Target, a plasmid stabilization protein from unclassified Ignavibacteria: MKITILQPAQLEIIEAFEYYEYSTKGLGFQFLNEIDHSINLIKNFSDLWTKLNPKSKIRKCVVKKFPYCIYYSSGTHILTIIAVAHFHREPMYWKERIS

Starting antibody Fv: VH: EVQLVESGGGLVQPGGSLRLSCAASGFLHFLMILNWVRQAPGKGLEWVGEIRLSRKSYTTHYAESVKGRFTISRDDSKNSLYLQMNSLKTEDTAVYYCARSFRSYPPEGRGYYAKDPWGQGTTVTVSS VL: DIVMTQTPLSLSVTPGQPASISCKSSQSLLDSNGDNLLNWVLQKPGQSPQRLIYEASKRASGVPDRFSGSGSGTDFTLKISRVEAEDVGVYYCMQTLDPLTFGQGTKLEIK

Predicted complex (target, then binder):
Amino acid sequence: MKITILQPAQLEIIEAFEYYEYSTKGLGFQFLNEIDHSINLIKNFSDLWTKLNPKSKIRKCVVKKFPYCIYYSSGTHILTIIAVAHFHREPMYWKERIS
Amino acid sequence: EVQLVESGGGLVQPGGSLRLSCAASGFLHFLMILNWVRQAPGKGLEWVGEIRLSRKSYTTHYAESVKGRFTISRDDSKNSLYLQMNSLKTEDTAVYYCARSFRSYPPEGRGYYAKDPWGQGTTVTVSS
Amino acid sequence: DIVMTQTPLSLSVTPGQPASISCKSSQSLLDSNGDNLLNWVLQKPGQSPQRLIYEASKRASGVPDRFSGSGSGTDFTLKISRVEAEDVGVYYCMQTLDPLTFGQGTKLEIK
């Protein structure tokens, strides 16, 4: 299964990494380790997390130890990471990334 | 675990062109400063150039020996790094490696920063 | 560019004996965080280079504890406390401050 991370989601990961690493040396790398772990779980168990609604292909995975969620969709051969969002972001702010 | 695989090497005449590719496994390739490094037969390692991440507008830097002839690009949607080589010379004959920068990040967690960034290399031979 | 100078360029060692390789940089390798951006890389015969030491003194995963790195600023040393047959190859110091540059290499052989 191929993993695609949309460019806005890539930027969100970079911004979070820099925020944590500026705050405390090494914390940004802990964040990246938890992101990597979550993406591996999603890759291996893509149906494990709850859909946003019954008709949506989009699911949400809560990142361990950090206040972030990964929003993703799973196709036949492609897993798409749509957003990496802080808990306090407005719901569905990423909806225009998919259409 | 990150793996880097170079391809596109071959035999080419002086003045010719060749495009090398480097495919990365792993999900966070877009966070990396990526490098091309080469090794001529019987010689040491020589840095060819680098490309930085999208947040740095993909800025590139090159060794003087290749500036103006080689162009580095990346496609983070395909986890790929490219080296376009034009106006090739016999002194460009080498094994070409893609590599990650060893800039200081605390890499001791398990994950993609803690492993070897070197691929297996692809051979370019420039001769008449 | 930061010039890296290695000594010696060749080393022949009896198994079980220590080995030491020096690397000097043309300017300080300390970054703004106080970390030394100096790596040691081993290229075994017929293989791709592999990282031994990063940040001057930290061993990469899977590297035996007989390898140790030391130094700061412009002067760095790699030590092998007891050389084994599997340690043969070419050792490079490499800086990652900007841009990536290498020493000339030190060929280690067993006599």
């Amino acid at each position: 299964m191929k993993i695609t991370i949309l460019q806005p989601a890539q930027l969100e990961i970079i911004e979070a990494f820099e925020y944590y690493e500026y705050s405390t040396k090494g914390l940004g790398f802990q964040f990246l380790n938890e992101i990597d772990h979550s993406i591996n779980l999603i890759k291996n168990f893509s149906d494990l997390w709850t859909k946003l609604n019954p008709k949506s292909k989009i699911r949400k995975c809560v990142v361990k130890k950090f206040p972030y969620c990964i929003y993703y969709s799973s196709g036949t051969h492609i897993l798409t990471i749509i957003a990496v969002a802080h808990f306090h972001r407005e719901p569905m702010y990423w909806k225009e990334r998919i259409s | 675990e990150v793996q880097l695989v170079e391809s596109g090497g071959g035999l080419v005449q002086p003045g010719g062109s060749l495009r090398l590719s480097c495919a990365a496994s792993g999900f966070l390739h877009f966070l990396m400063i990526l490098n091309w490094v080469r090794q001529a037969p019987g010689k040491g390692l020589e840095w060819v150039g680098e490309i930085r991440l999208s947040r740095k507008s993909y800025t590139t830097h090159y060794a003087e020996s290749v500036k103006g002839r080689f162009t580095i690009s990346r496609d983070d949607s395909k986890n790929s790094l490219y080296l376009q080589m034009n106006s090739l010379k016999t002194e460009d004959t080498a094994v070409y490696y893609c590599a990650r920068s060893f800039r200081s990040y605390p890499p001791e967690g398990r994950g993609y920063y803690a492993k070897d960034p070197w691929g297996q290399g692809t051979t370019v031979t420039v001769s008449s | 560019d930061i010039v890296m100078t290695q000594t010696p360029l060749s080393l022949s060692v009896t198994p079980g004996q220590p080995a030491s390789i020096s690397c000097k940089s043309s300017q300080s390798l300390l970054d703004s965080n106080g970390d030394n951006l100096l790596n040691w890389v081993l290229q075994k015969p017929g293989q791709s280079p592999q990282r031994l030491i990063y940040e001057a003194s930290k061993r990469a995963s899977g590297v035996p504890d007989r390898f140790s790195g030391s130094g700061s600023g412009t002067d760095f040393t790699l030590k092998i406390s007891r050389v084994e047959a599997e340690d043969v190859g070419v050792y490079y110091c490499m800086q990652t401050l900007d841009p990536l540059t290498f020493g000339q290499g030190t060929k280690l052989e067993i006599k």

The site is largely helical, with hydrophobic target residues I13, I14, F17, F29 and L32 alongside charged E18 and K25. HC and LC mark the antibody's heavy and light chains, each numbered sequentially. All three HC CDRs contact the target at the start, and LC D35 forms a salt bridge with target K25. Every structure and binding outcome here is predicted rather than measured.

## Mutant 1

There is reason to expect that HC F30V weakens binding. In CDR-H1, the phenylalanine lies against target Q10, I13 and I14. Valine is probably too short to cover that patch, and the mutant cannot be placed reliably on the target.

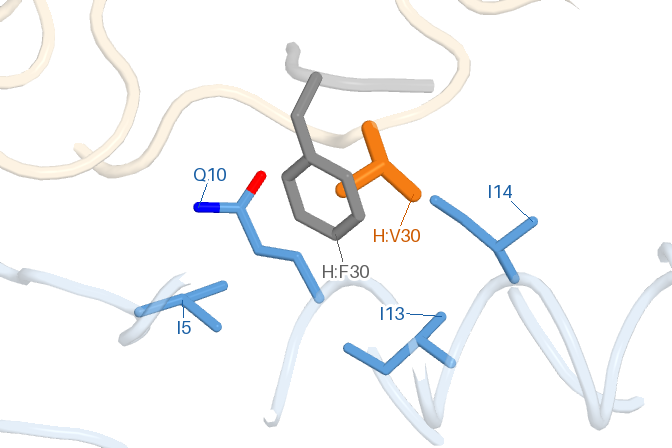
HC F30V, with the old side chain gray, the new one orange, and target I5, Q10, I13 and I14 blue. Throughout, dashed lines are the polar contacts of just the one model drawn; the text counts only contacts that most of the models share.

## Mutant 2

With HC R55Y and Y113W, predicted binding holds steady. In CDR-H2, tyrosine still touches target I14 and E18 but replaces the E18 salt bridge with a hydrogen bond. In CDR-H3, tryptophan keeps target F29, adds L32 and hydrogen-bonds to N33. Gains and losses may cancel, and the parent sequence stays.

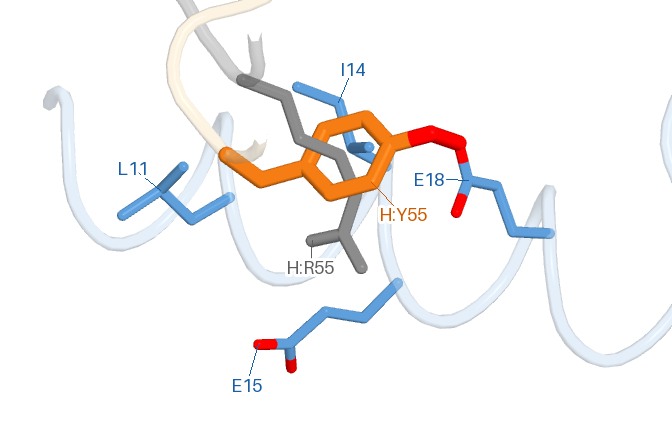
HC R55Y beside target L11, I14, E15 and E18.

## Mutant 3

For binding, HC G109P with Y113R is predicted to be detrimental. HC G109 has no stable contact, while HC Y113 rests on target F29. No dependable pose emerges: proline may distort CDR-H3, or arginine may suit the hydrophobic surface poorly.

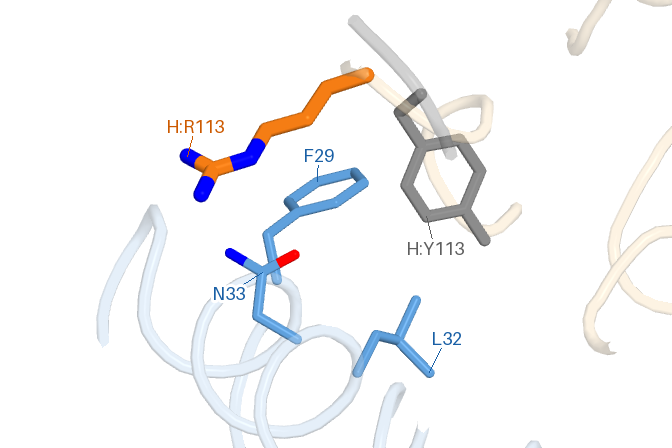
HC Y113R beside target F29, L32 and N33.

## Mutant 4

HC L31Y gives a predicted affinity loss. This CDR-H1 leucine nestles against target I14 and L32. The mutant's placement is uncertain, perhaps because a larger, polar-tipped ring does not fit there.

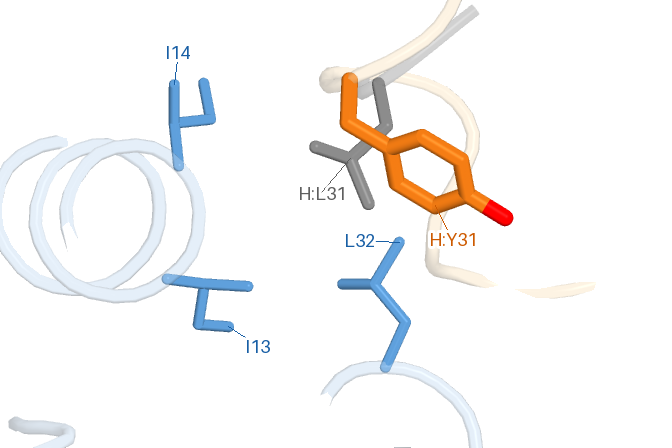
HC L31Y beside target I13, I14 and L32.

## Mutant 5

HC F30H, Y105I and Y113F together are expected to weaken binding. The original rings cover target Q10/I13/I14, F17 and F29, respectively, and the mutant finds no convincing pose. Polar histidine against the isoleucines is a plausible cause, though the three effects cannot be separated.

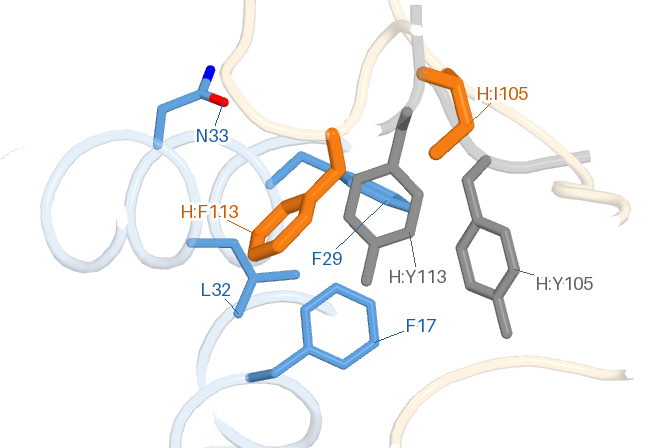
HC Y113F and Y105I, overlaid on the earlier pose, with target F17, F29, L32 and N33.

## Mutant 6

With HC Y105G and Y113Q, modelled binding is about unchanged. These positions give up target F17 and F29, and HC F27 loses target I3 and N40. Neither tyrosine seems essential, but the parent sequence is retained.

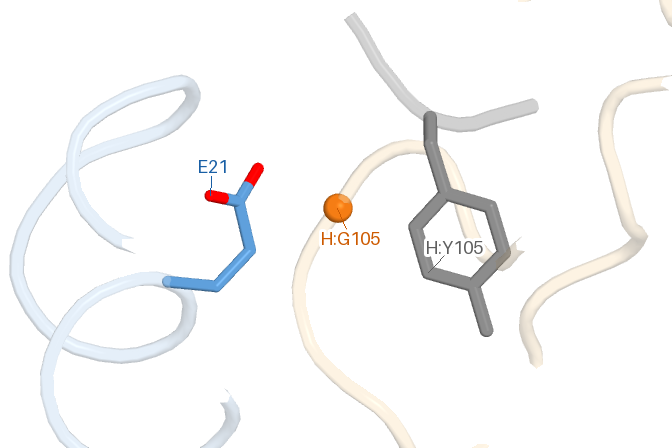
HC Y105G near target E21, with the old binder overlaid on the new pose.

## Mutant 7

For binding, HC S104F is predicted to be beneficial. The CDR-H3 serine makes no lasting contact, whereas phenylalanine reaches target F17, E21, Y22 and F29, probably burying an aromatic patch. HC Y105 releases target F17, HC F27 moves toward target I5, and CDR-H2 gains contacts with target I14 and E15. The mutation enters the parent sequence.

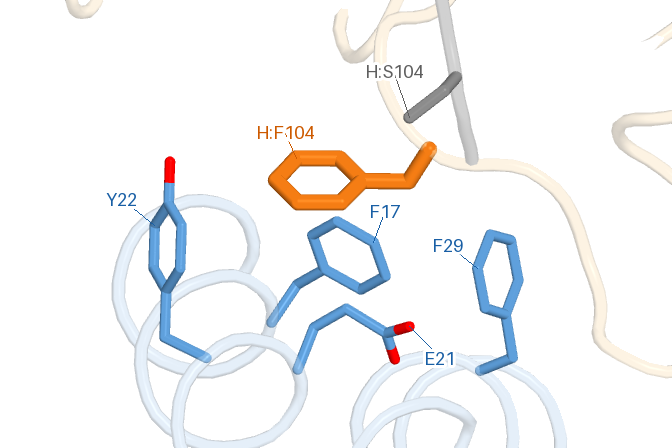
HC S104F with target F17, E21, Y22 and F29, the old binder overlaid on the new pose.

## Mutant 8

HC S54M leaves predicted affinity level. The CDR-H2 serine grazes target Q7, L11 and I14, and methionine settles against Q7 and L11. Possibly offsetting this, HC F27 loses target I5 and HC R55 loses target E15. The mutation is not kept.

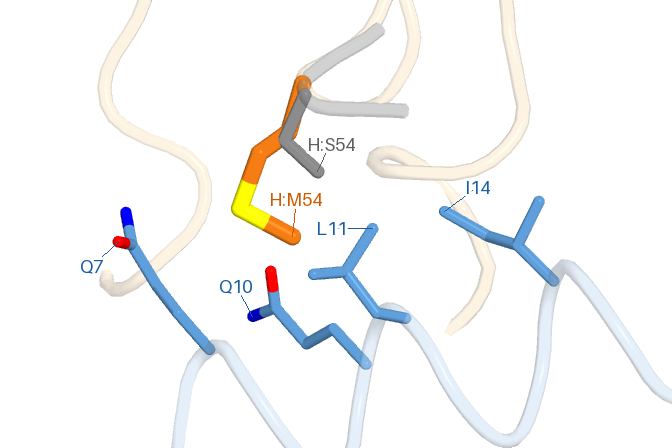
HC S54M beside target Q7, Q10, L11 and I14.

## Mutant 9

HC R55K with P107S is expected to make binding neither stronger nor weaker. Lysine drops target I14 and E15 but preserves the E18 salt bridge, which may be enough. Serine loses proline's contact with target G26. The pose shifts, with HC Y112 replacing HC F104 and P106 on target F29. The parent sequence stands.

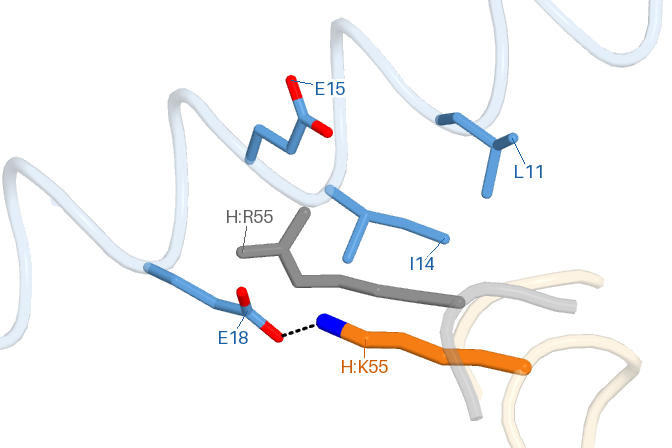
HC R55K beside target L11, I14, E15 and E18.

## Mutant 10

With HC F30Y and S54T, predicted binding weakens. HC F30 sits among target I5, Q10, I13 and I14, while HC S54 only skims the surface. The mutant has no reliable pose. Burying tyrosine's hydroxyl may be costly, although threonine could also contribute.

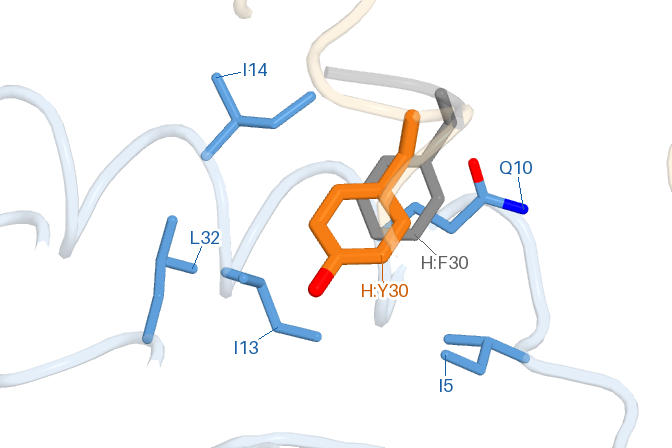
HC F30Y beside target I5, Q10, I13, I14 and L32.

## Mutant 11

For binding, HC F27Y, S54F and P106L are computed to be neutral together. Tyrosine leaves target I5 and D36 for I3 and hydrogen bonds to N40 and K43. Phenylalanine covers target Q7, Q10, L11 and I14, and leucine trades target F29 for E18. However, the pose shifts and HC F104 loses target E21 and Y22, perhaps cancelling the gains. None is kept.

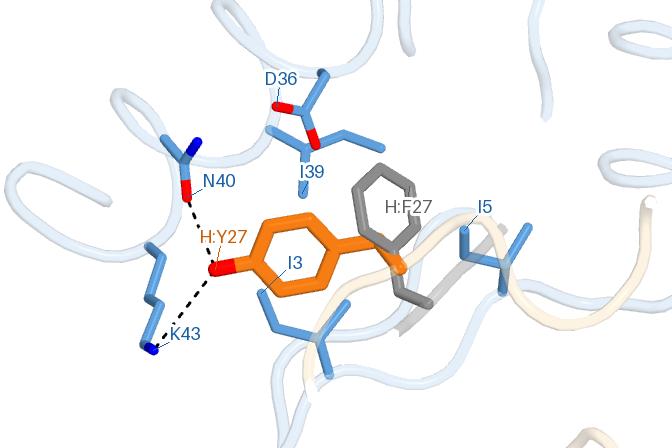
HC F27Y beside target I3, I5, D36, I39, N40 and K43.

## Mutant 12

HC R55W brings a predicted loss of affinity. Arginine lies along target I14 and E15 and pairs with E18. Tryptophan yields no trustworthy pose. Since uncharged tyrosine is tolerated in mutant 2, albeit with another mutation, bulk may matter as well as charge.

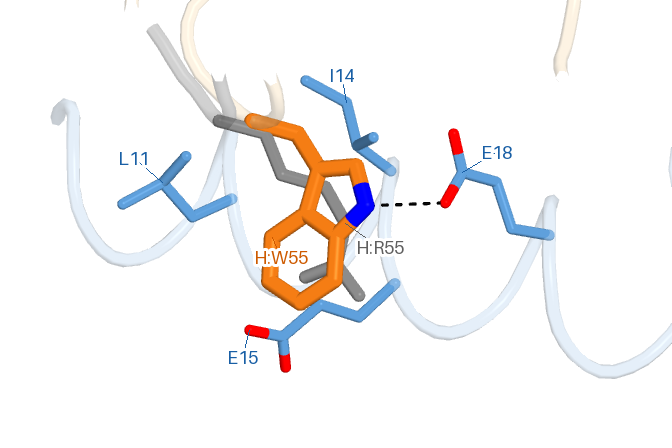
HC R55W beside target L11, I14, E15 and E18.

## Mutant 13

There is reason to expect that HC L53N with F104L strengthens binding. Asparagine loosens the CDR-H2 contact with target I14, while the new leucine keeps target E21 and Y22 and exchanges F17 and F29 for E18. The pose shifts, bringing HC F27, L31 and P107 onto target I35, F17 and Y22, respectively. Other contacts with target I14 and F29 disappear, so contacts alone do not explain the gain. Both mutations join the parent sequence.

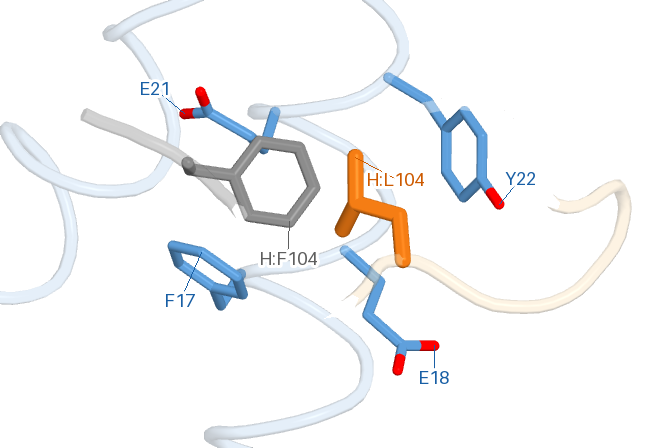
HC F104L with target F17, E18, E21 and Y22, the old binder overlaid on the new pose.

## Mutant 14

With HC L31V, L104R and Y105S, predicted binding improves greatly. Valine keeps target L32 and swaps F17 for I14. Arginine hydrogen-bonds to the backbone of target E21 and Y22, which leucine's side chain cannot do, though it approaches the like-charged target K25. Serine, like the tyrosine before it, only brushes target Y22. HC N53 also gains a hydrogen bond to target E18. The new polar bonds may drive the improvement, but no mutation is isolated. All three carry forward.

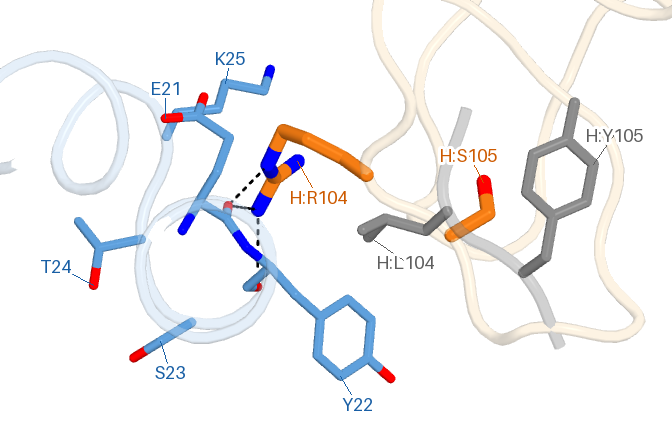
HC L104R and Y105S with target E21 through K25, the old binder overlaid on the new pose.

## Mutant 15

For binding, HC H29D, Y112E and Y113Q are predicted to be detrimental together. None holds a target contact before or after, so the cause is unclear. HC P106 loses target Y22, and the added negative charge may be unwelcome near this acidic surface.

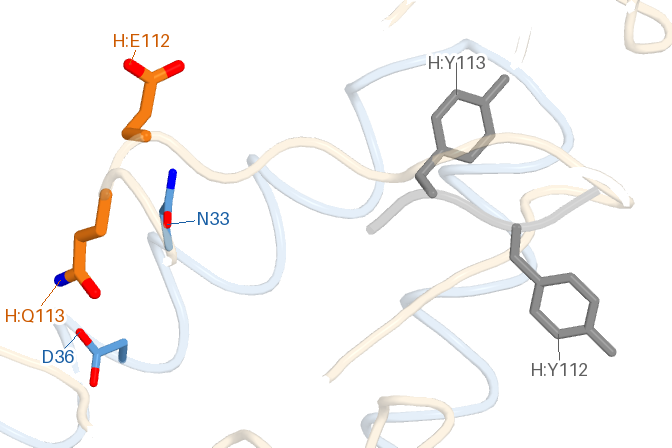
HC Y112E and Y113Q with target N33 and D36, the old binder overlaid on the new pose.

## Final design

Mutant 14 is the best overall, with far stronger predicted binding than the start and a confidently modelled interface. It carries HC L31V, L53N, S104R and Y105S.

Final sequence: VH: EVQLVESGGGLVQPGGSLRLSCAASGFLHFVMILNWVRQAPGKGLEWVGEIRNSRKSYTTHYAESVKGRFTISRDDSKNSLYLQMNSLKTEDTAVYYCARSFRRSPPEGRGYYAKDPWGQGTTVTVSS VL: DIVMTQTPLSLSVTPGQPASISCKSSQSLLDSNGDNLLNWVLQKPGQSPQRLIYEASKRASGVPDRFSGSGSGTDFTLKISRVEAEDVGVYYCMQTLDPLTFGQGTKLEIK

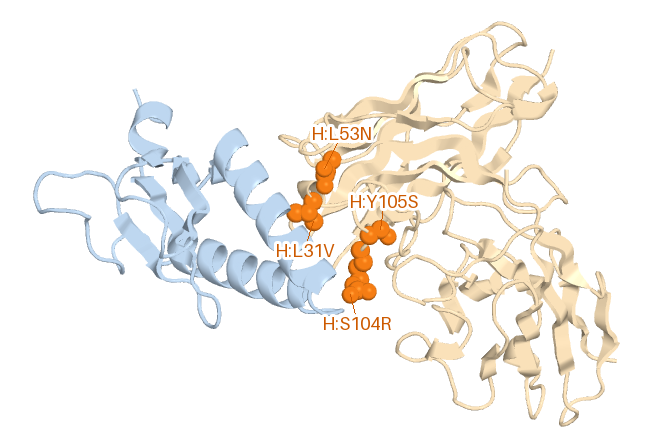
The final complex, with the target pale blue, the binder pale orange and side chains changed from the start as orange spheres.

The predictions favor a hydrophobic CDR-H1, with phenylalanine at HC 30 against target I5, I13 and I14, and valine or leucine at HC 31 against target L32. HC F27 and F102 cover target F29. Polar contacts complete the interface: HC N53 and arginine or lysine at HC 55 engage target E18, HC R104 reaches the target backbone at E21 and Y22, and LC D35 and E55 pair with target K25.

They disfavor valine at HC 30, tyrosine at HC 31 and tryptophan at HC 55. Combined mutations also argue, less firmly, against polar rings at HC 30 and acidic residues at HC 29 and 112. Larger side chains at HC 54 add contacts without a predicted benefit.